Q: The target is a DUF2019 domain-containing protein from Colwelliaceae, and the binder is an 82-residue minibinder. The starting design is the first parent.

Target: MDDFIELADLHTATDYADKNSVKNANVVADKMSEIVNSLNSSTEVEKYLSLLTHPNAGSWVAFLLADLSTISKKQKDLCIKKVKSIADGDDVNSFGAQMWLSERGF

Starting binder: QPFRIEPPFESEEEMEELAELLYDLLKERGVSDEEIEEILEVIKENPELRVMAQRASEAKSKKLFLRFLDIASKVYRKIRSQ

Modelled complex:
Amino acid sequence: MDDFIELADLHTATDYADKNSVKNANVVADKMSEIVNSLNSSTEVEKYLSLLTHPNAGSWVAFLLADLSTISKKQKDLCIKKVKSIADGDDVNSFGAQMWLSERGF
Amino acid sequence: QPFRIEPPFESEEEMEELAELLYDLLKERGVSDEEIEEILEVIKENPELRVMAQRASEAKSKKLFLRFLDIASKVYRKIRSQ
Repeated sequence: MDDFIELADLHTATDYADKNSVKNANVVADKMSEIVNSLNSSTEVEKYLSLLTHPNAGSWVAFLLADLSTISKKQKDLCIKKVKSIADGDDVNSFGAQMWLSERGF
Repeated sequence: QPFRIEPPFESEEEMEELAELLYDLLKERGVSDEEIEEILEVIKENPELRVMAQRASEAKSKKLFLRFLDIASKVYRKIRSQ
């Protein structure tokens, strides 16, 4: 779980003007997705959901866990609520959250 | 944000096509030609705004384009007020 938080912090530091930074950001995002997709117990899922309030990791938990086929509707609704709160801003992350919601009909 | 990040537009042709669409949308909103040119320059020079514009173009969504223009206009006004 500390590895996931470190990955989220690295992704936040992306320099969008730097091609190498952008490539690394995509690698970091892939690693976070691999961690979430390898979760194999409801206990570990709940442990990751506790990160929803974390500064950088909270957004990634919301995006990634919401797409898991194994989470409950209640857990998914918590993730969607977090994504909606991100979408209220005016930066690239907020725009991405708006696209994420639009793609899924929320 | 959860989407893969591509480098900003590499094609001058794609940037020009996008700029013409954005020009028309800003014109419809009553923005002066002078301010439109300044807003388009802000977009060209801001990597995050270019990524947002690319995403809106790929989604082919008028709603996202209008949202993007709201964001770009706010960035422009912040710069101008400095």

All structures here are computed, and whether a mutation strengthens, weakens or preserves binding is likewise a computed judgment, not a measurement.

Q: Does combining phenylalanine in place of Gln1, serine in place of Ile5 and isoleucine in place of Leu64 improve predicted binding to the target?

A: No, the model expects worse binding, so the parent stays. In the binder's N-terminal loop, Gln1 lies against target Val92 and Asn93; Phe1 also reaches Phe95 and Gly96. Ser5 keeps the backbone hydrogen bond to Asn26 but loses Ile5's contacts with Tyr16 and Val22. Ile64, on helix 4, still meets Phe95 and Met99. A likely factor is that small, polar serine suits that greasy contact poorly.

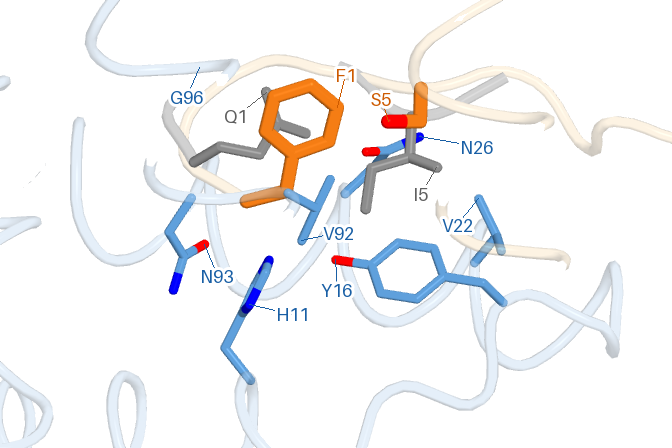
Phenylalanine in place of Gln1 and serine in place of Ile5 near target His11, Tyr16, Val22, Asn26, Val92, Asn93 and Gly96; old side chains are gray, new ones orange and target residues blue. The close-ups each come from a single predicted structure, whose polar contacts are dashed; the discussion ignores those that don't recur across predictions.

Q: Next come threonine in place of Phe3, histidine in place of Arg4, tryptophan in place of Pro8 and phenylalanine in place of Met52. Is this mutant predicted to bind worse than the parent?

A: Yes, far worse, and the model finds no reliable placement for it. In the parent, Phe3 covers Gly96, Met99, Trp100 and Glu103, while Arg4 pairs with Asp30. Pro8 only grazes Tyr16, and Met52, on helix 3, meets Asp91, Val92 and Phe95. Threonine's smaller, non-aromatic side chain probably covers the Trp100 region less well, but the four mutations can't be separated.

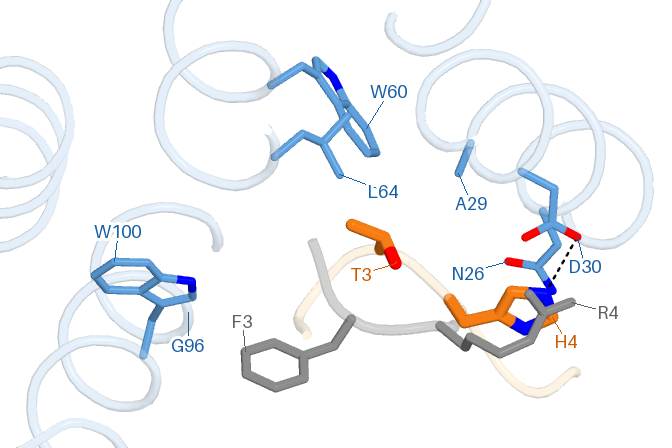
Threonine in place of Phe3 and histidine in place of Arg4, with target Asn26, Ala29, Asp30, Trp60, Leu64, Gly96 and Trp100.

Q: Is it true that proline in place of Gln1, glutamate in place of Arg4 and valine in place of Ala56 would leave binding unaffected?

A: No, predicted binding drops sharply, again without a trustworthy pose. The parent's Gln1 touches Val92 and Asn93, Arg4 forms a salt bridge with Asp30, and Ala56 on helix 3 just brushes Phe95. Glu4 would put a negative charge where a positive one meets Asp30, a plausible source of trouble. That leaves Pro1 itself unjudged.

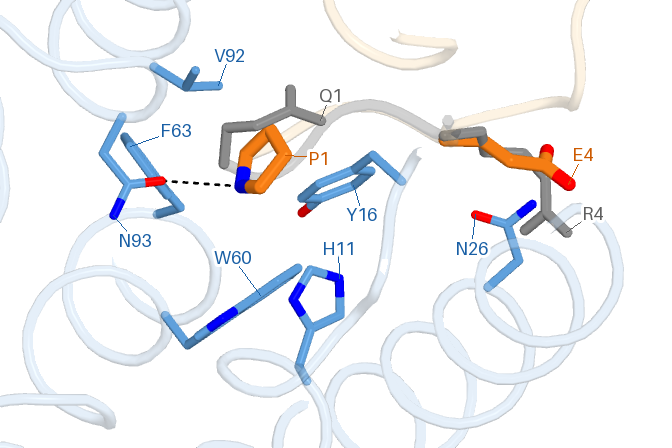
Proline in place of Gln1 and glutamate in place of Arg4, with target His11, Tyr16, Asn26, Trp60, Phe63, Val92 and Asn93.

Q: How do leucine in place of Pro47 and methionine in place of Leu64 alter the predicted interaction?

A: It is greatly diminished, and the binder's position becomes uncertain. Pro47, on helix 3, rests on Tyr16 and Ala17; Leu64 rests on Phe95 and Met99. Both replacements are still nonpolar, so the parent's contacts don't explain the size of the loss.

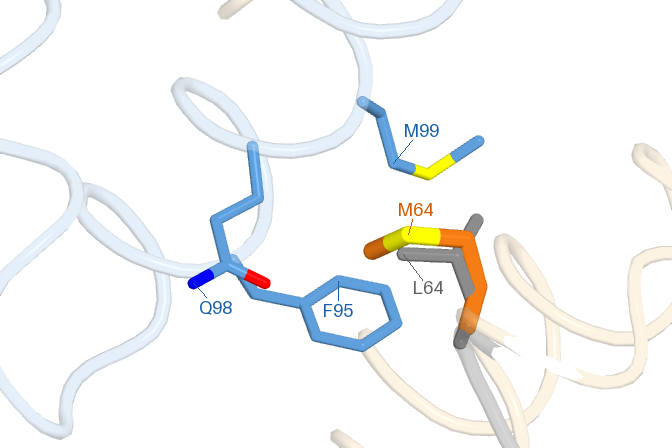
Methionine in place of Leu64, with target Phe95, Gln98 and Met99.

Q: Is predicted binding better or worse with serine in place of Pro2, tyrosine in place of Ile5, aspartate in place of Glu6 and isoleucine in place of Glu48?

A: Worse, with no dependable pose to inspect. The parent's Pro2 sits on Phe63 and Trp100, Ile5 on Tyr16 and Val22, and helix 3's Glu48 on Tyr16 and Val92, while Glu6 hardly meets Val22. Small, polar Ser2 may offer the aromatic pair too little, though any of the four could be responsible.

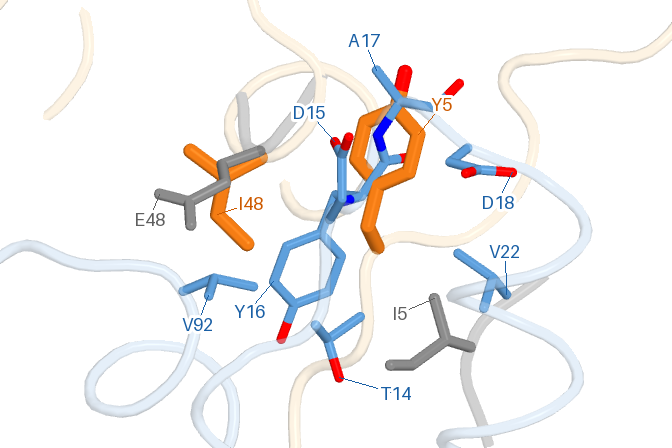
Tyrosine in place of Ile5 and isoleucine in place of Glu48, laid onto the earlier design's pose, with target Thr14, Asp15, Tyr16, Ala17, Asp18, Val22 and Val92.

Q: Do leucine in place of Ile5, tyrosine in place of Arg55, methionine in place of Ile79 and alanine in place of Arg80 improve predicted binding?

A: Yes, and this mutant becomes the parent. Leu5 keeps the backbone hydrogen bond to Asn26 and touches His11 and Tyr16, giving up Val22. On helix 3, Arg55 meets only Met99, whereas Tyr55 also reaches Phe95 and Gly96, where an aromatic ring plausibly fits well. Positions 79 and 80 on helix 4 have no steady target contact before or after. Gln1 loses its hold on Val92 and Asn93, evidently a tolerable cost in the model.

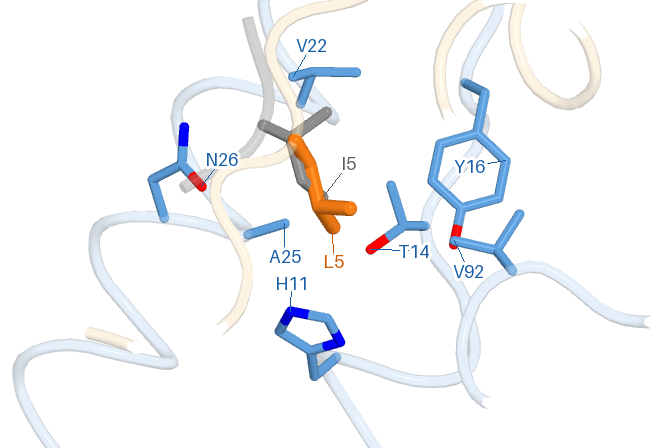
Leucine in place of Ile5, with target His11, Thr14, Tyr16, Val22, Ala25, Asn26 and Val92.

Q: Is the mutant with arginine in place of Glu6 and lysine in place of Arg67 predicted to bind worse than the new parent?

A: Yes, far worse, and its pose can't be trusted. Glu6 merely skims Val22 and Asn26. Arg67, on helix 4, does more: its side chain hydrogen-bonds to the backbone of Ala87 and Gly89, pairs with Asp90 and lies on Phe95. Lysine keeps the positive charge, so the contacts alone don't account for so large a drop.

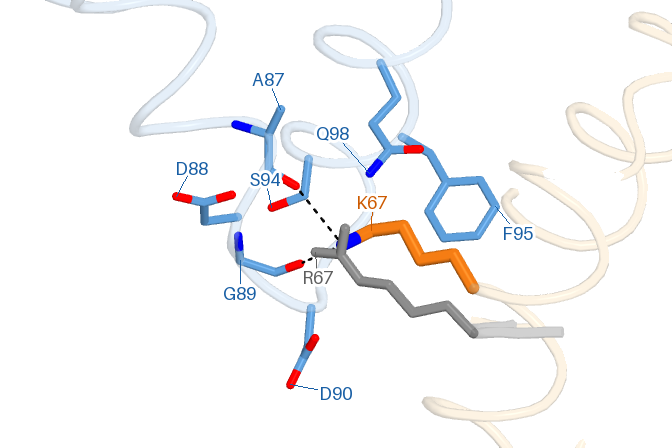
Lysine in place of Arg67, with target Ala87, Asp88, Gly89, Asp90, Ser94, Phe95 and Gln98.

Q: Would leucine in place of Glu6 and isoleucine in place of Glu48 leave binding unaffected?

A: No, a large drop is predicted, and the model can't place the mutant securely. Glu6 has little contact to lose, while Glu48 lies along Tyr16 and Val92. Isoleucine could in principle meet the same residues, so the contacts leave this result unexplained.

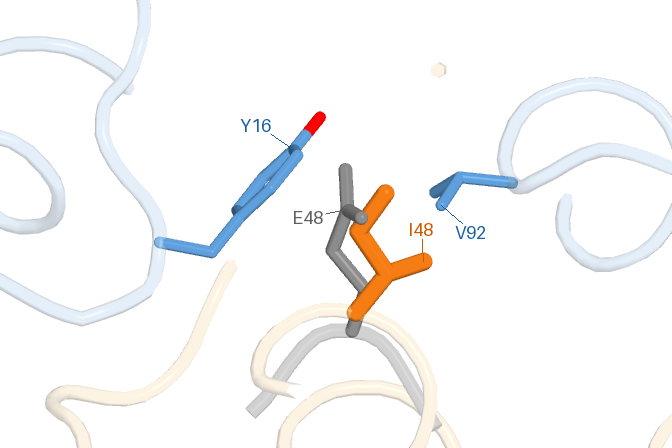
Isoleucine in place of Glu48, with target Tyr16 and Val92.

Q: How do leucine in place of Phe3 and lysine in place of Arg67 alter the predicted interaction?

A: It is diminished, and the parent is retained. This time the pose is clear. Leu3 keeps Phe63 and Gly96 and adds Trp60. Lys67 keeps its side-chain hydrogen bonds to the backbone of Ala87 and Gly89 but loses the salt bridge with Asp90. That lost charge pairing may contribute; nearby, Tyr55 also leaves Gly96.

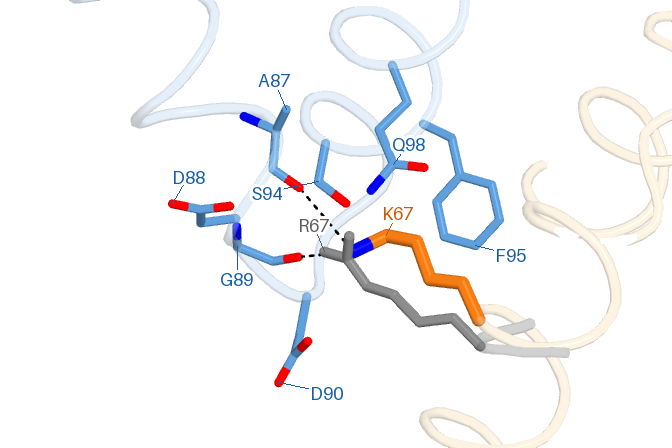
Lysine in place of Arg67, here alongside leucine in place of Phe3, with target Ala87, Asp88, Gly89, Asp90, Ser94, Phe95 and Gln98.

Q: Is predicted binding better or worse with leucine in place of Gln1 and phenylalanine in place of Met52?

A: Much worse, with no settled pose. In this parent Gln1 has only faint contact with Asn26, Ala29 and Asp30, but Met52 is well placed on Asp91, Val92 and Phe95. Phenylalanine's bulkier, stiffer ring may not fit there, though Leu1 can't be cleared.

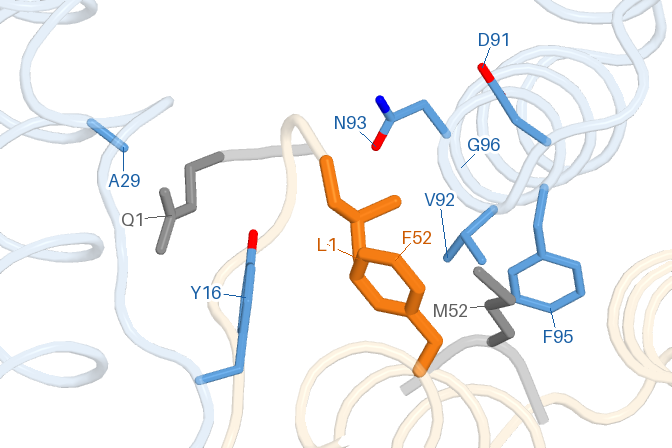
Leucine in place of Gln1 and phenylalanine in place of Met52, with target Tyr16, Ala29, Asp91, Val92, Asn93, Phe95 and Gly96.

Q: Do tyrosine in place of Pro7, tryptophan in place of Glu48 and valine in place of Met52 improve predicted binding?

A: No, they make it far worse, and no firm placement emerges. Pro7 touches Val22, Glu48 covers Tyr16 and Val92, and Met52 spans Asp91, Val92 and Phe95. The mutant enlarges two of these side chains and shortens the third, which may upset the fit; the share of each is unknown.

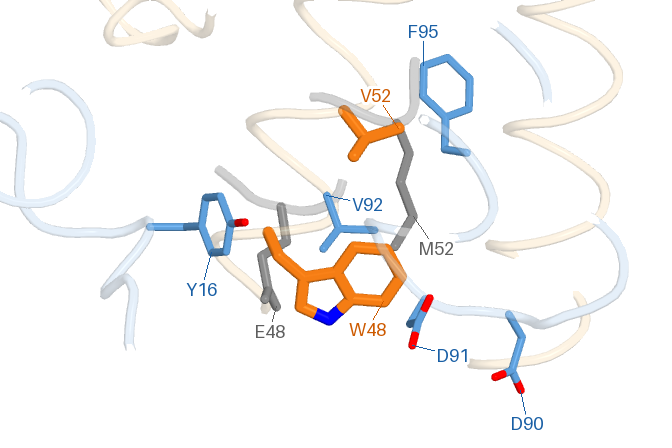
Tryptophan in place of Glu48 and valine in place of Met52, with target Tyr16, Asp90, Asp91, Val92 and Phe95.

Q: Is the mutant with proline in place of Gln1 and glutamate in place of Leu64 predicted to bind worse than the parent?

A: No, far better, and it becomes the parent. Gln1 hardly touches the target, whereas Pro1 rests on Trp60 and Val92, nonpolar company that plausibly suits its ring. Leu64 meets Phe95 and Gln98; Glu64 meets Met99 instead. The whole pose shifts: Phe3 moves from Phe63 towards Val92 and Phe95, and Leu5 leaves Tyr16. Credit therefore can't be assigned to either mutation alone.

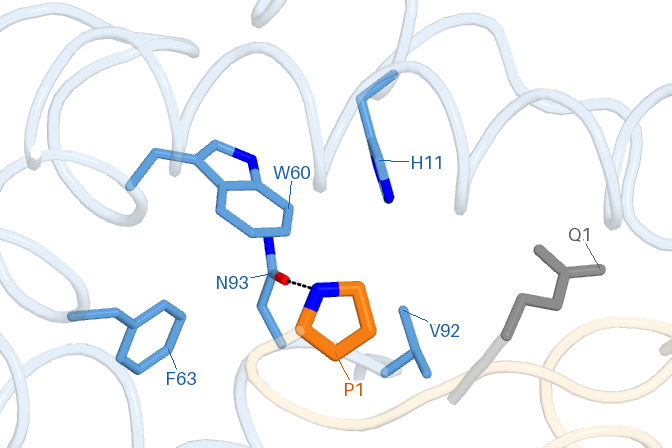
Proline in place of Gln1, with the old binder laid onto the new pose, and target His11, Trp60, Phe63, Val92 and Asn93.

Q: Would alanine in place of Glu6, leucine in place of Glu10 and tyrosine in place of Phe68 leave binding unaffected?

A: No, predicted binding falls steeply and the pose is unreliable. All three parent residues make only light contact: Glu6 with Val22, Glu10 with Lys19, and helix 4's Phe68 with Phe95. Leu10 removes a negative charge beside positive Lys19, which may matter, but such light contacts don't explain a loss this large.

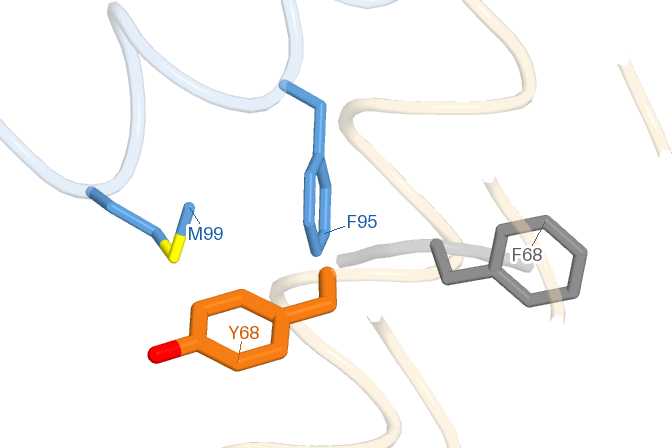
Tyrosine in place of Phe68, laid onto the earlier design's pose, with target Phe95 and Met99.

Q: How do valine in place of Pro8 and phenylalanine in place of Met52 alter the predicted interaction?

A: It is greatly diminished, with no believable pose. Pro8 only brushes Tyr16 and Val22, while Met52 still lies on Asp91, Val92 and Phe95. A poor fit for the bulkier ring at position 52 is again a reasonable inference, not an isolated effect.

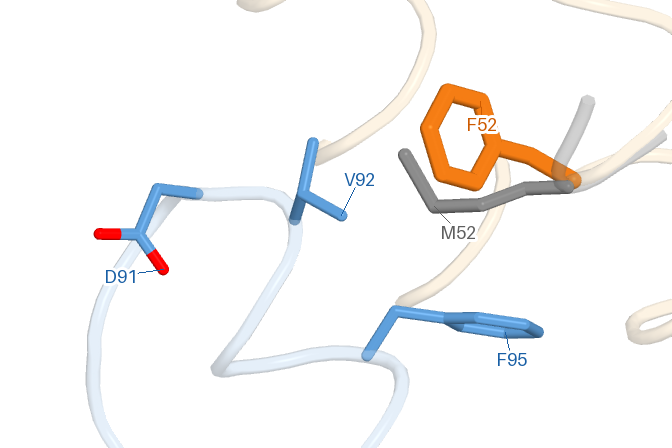
Phenylalanine in place of Met52, with target Asp91, Val92 and Phe95.

Q: Is predicted binding better or worse with lysine in place of Arg4, arginine in place of Phe68 and alanine in place of Ile71?

A: Better, and this mutant becomes the parent. Lys4 barely meets Asn26 and lacks Arg4's salt bridge with Asp30. On helix 4, however, Arg68 lies on Met99, where its length may help, while Phe68 only skimmed Phe95. Ala71 gives up Asp90 and Ser94, keeps Phe95 and gains Gln98. Leu5 regains Tyr16, and Pro8 now meets Ala17 and Asp18.

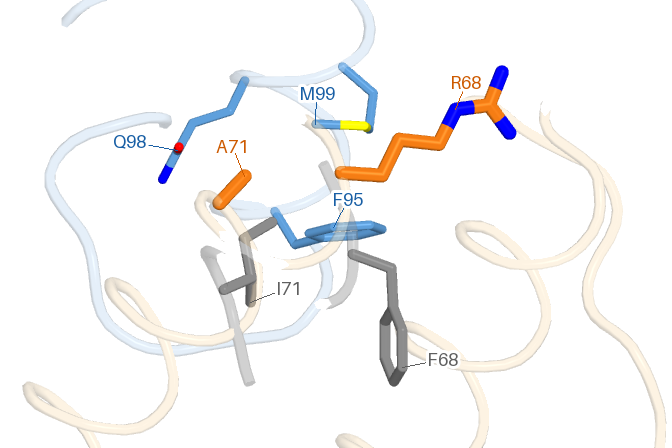
Arginine in place of Phe68 and alanine in place of Ile71, with the old binder laid onto the new pose, and target Phe95, Gln98 and Met99.

Q: Do aspartate in place of Pro2, methionine in place of Leu5 and lysine in place of Pro8 improve predicted binding?

A: No, they make it far worse. Pro2 covers Phe63, Gly96 and Trp100; Asp2 instead pairs with Arg104 but sits near Asp67 and Glu103, whose like charges probably repel it. Met5 keeps the backbone hydrogen bond to Asn26 yet loses Tyr16 and Val22. Lys8 loses Pro8's contacts with Ala17, Asp18 and Lys19. A regained salt bridge from Lys4 to Asp30 doesn't rescue the mutant.

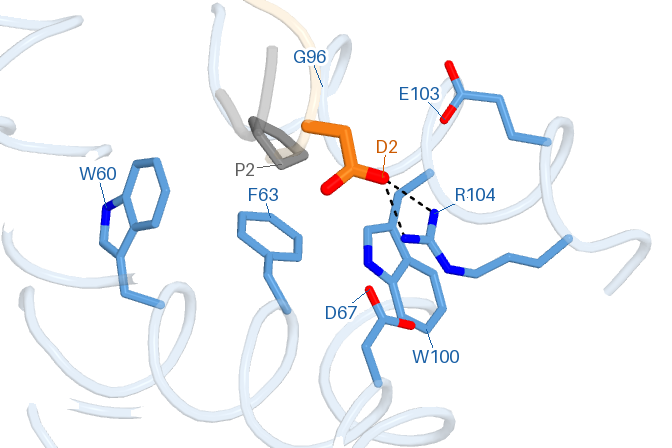
Aspartate in place of Pro2, with target Trp60, Phe63, Asp67, Gly96, Trp100, Glu103 and Arg104.

Q: Is the mutant with methionine in place of Pro2, isoleucine in place of Met52 and tyrosine in place of Gln82 predicted to bind worse than the parent?

A: Yes, far worse. Met2 stays on Phe63 and gains Trp60 and Leu64, but leaves Gly96 and Trp100. Ile52 keeps Phe95 and adds Val92. At the C-terminal end, Tyr82 loses Gln82's hydrogen bond to Asp90, and Tyr55 loses its own to Glu103. Lost polar contacts may contribute, but new ones form too, so the contacts explain the drop only in part.

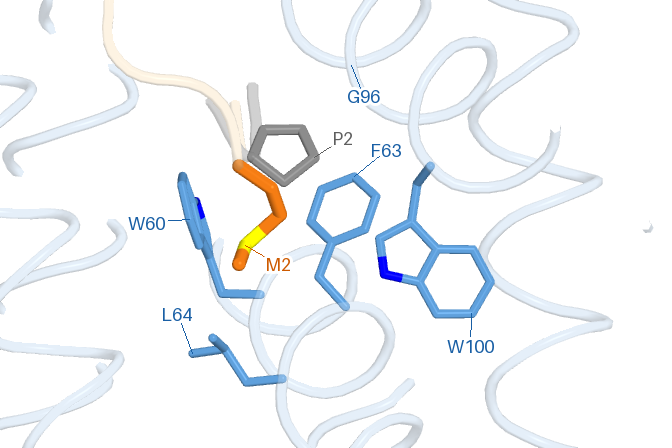
Methionine in place of Pro2, with target Trp60, Phe63, Leu64, Gly96 and Trp100.

Q: Would lysine in place of Pro1, valine in place of Pro2 and alanine in place of Glu48 leave binding unaffected?

A: No, a large drop is predicted. Pro1 rests on Val92; Lys1 leaves it and hovers near Asp67 and Arg104. Val2 trades Phe63, Gly96 and Trp100 for Ala29 and Trp60. Ala48 barely reaches Tyr16 and Val92, probably because it is so short. The parent stands.

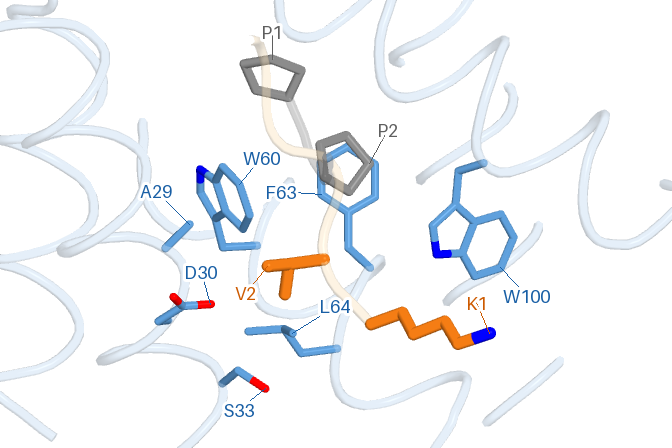
Lysine in place of Pro1 and valine in place of Pro2, with target Ala29, Asp30, Ser33, Trp60, Phe63, Leu64 and Trp100.

Q: Which design is best overall?

A: The one carrying Pro1, Lys4, Leu5, Tyr55, Glu64, Arg68, Ala71, Met79 and Ala80, predicted to bind far better than the starting design.

Best binder: PPFKLEPPFESEEEMEELAELLYDLLKERGVSDEEIEEILEVIKENPELRVMAQYASEAKSKKEFLRRLDAASKVYRKMASQ

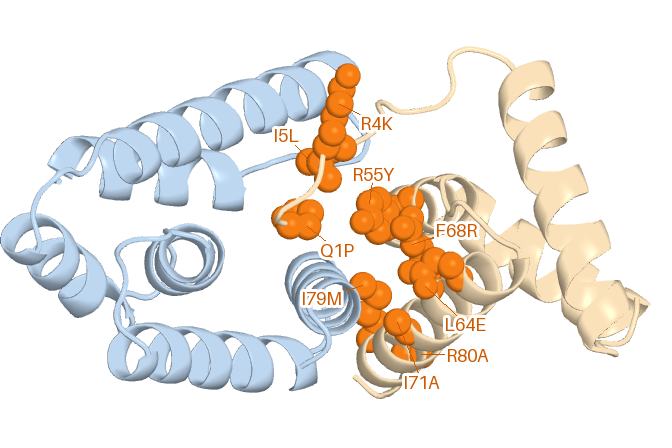
The whole final complex, with the target pale blue, the binder pale orange and the side chains that differ from the start shown as orange spheres.

Q: What does this target want from a binder?

A: The predictions favor a nonpolar N-terminal loop. Pro1 meets Val92, Pro2 covers Phe63, Gly96 and Trp100, and Phe3 lies on Phe95 and Gly96. Every replacement tried at Pro2 or Phe3 belongs to a losing mutant, though always in company. Position 5 favors leucine, which reaches Tyr16 and Val22; serine, tyrosine and methionine all appear in losing combinations.

On helix 3, the predictions favor keeping Pro47 and Glu48 beside Tyr16, Met52 on Phe95, and an aromatic Tyr55 near Phe95 and Met99. Phenylalanine, valine and isoleucine at position 52 all accompany losses. On helix 4, Arg68 on Met99 and a small Ala71 against Phe95 belong to the best design, but arrived together.

Charge should complement the target: Glu10 pairs with Lys19, and Lys78 sits by Asp88 and Asp90. It seems wise to avoid acidic side chains near Asp30, Asp67 or Glu103, and polar or charged ones in place of the loop's nonpolar contacts. Because no mutation was tried alone, these are preferences, not proven rules.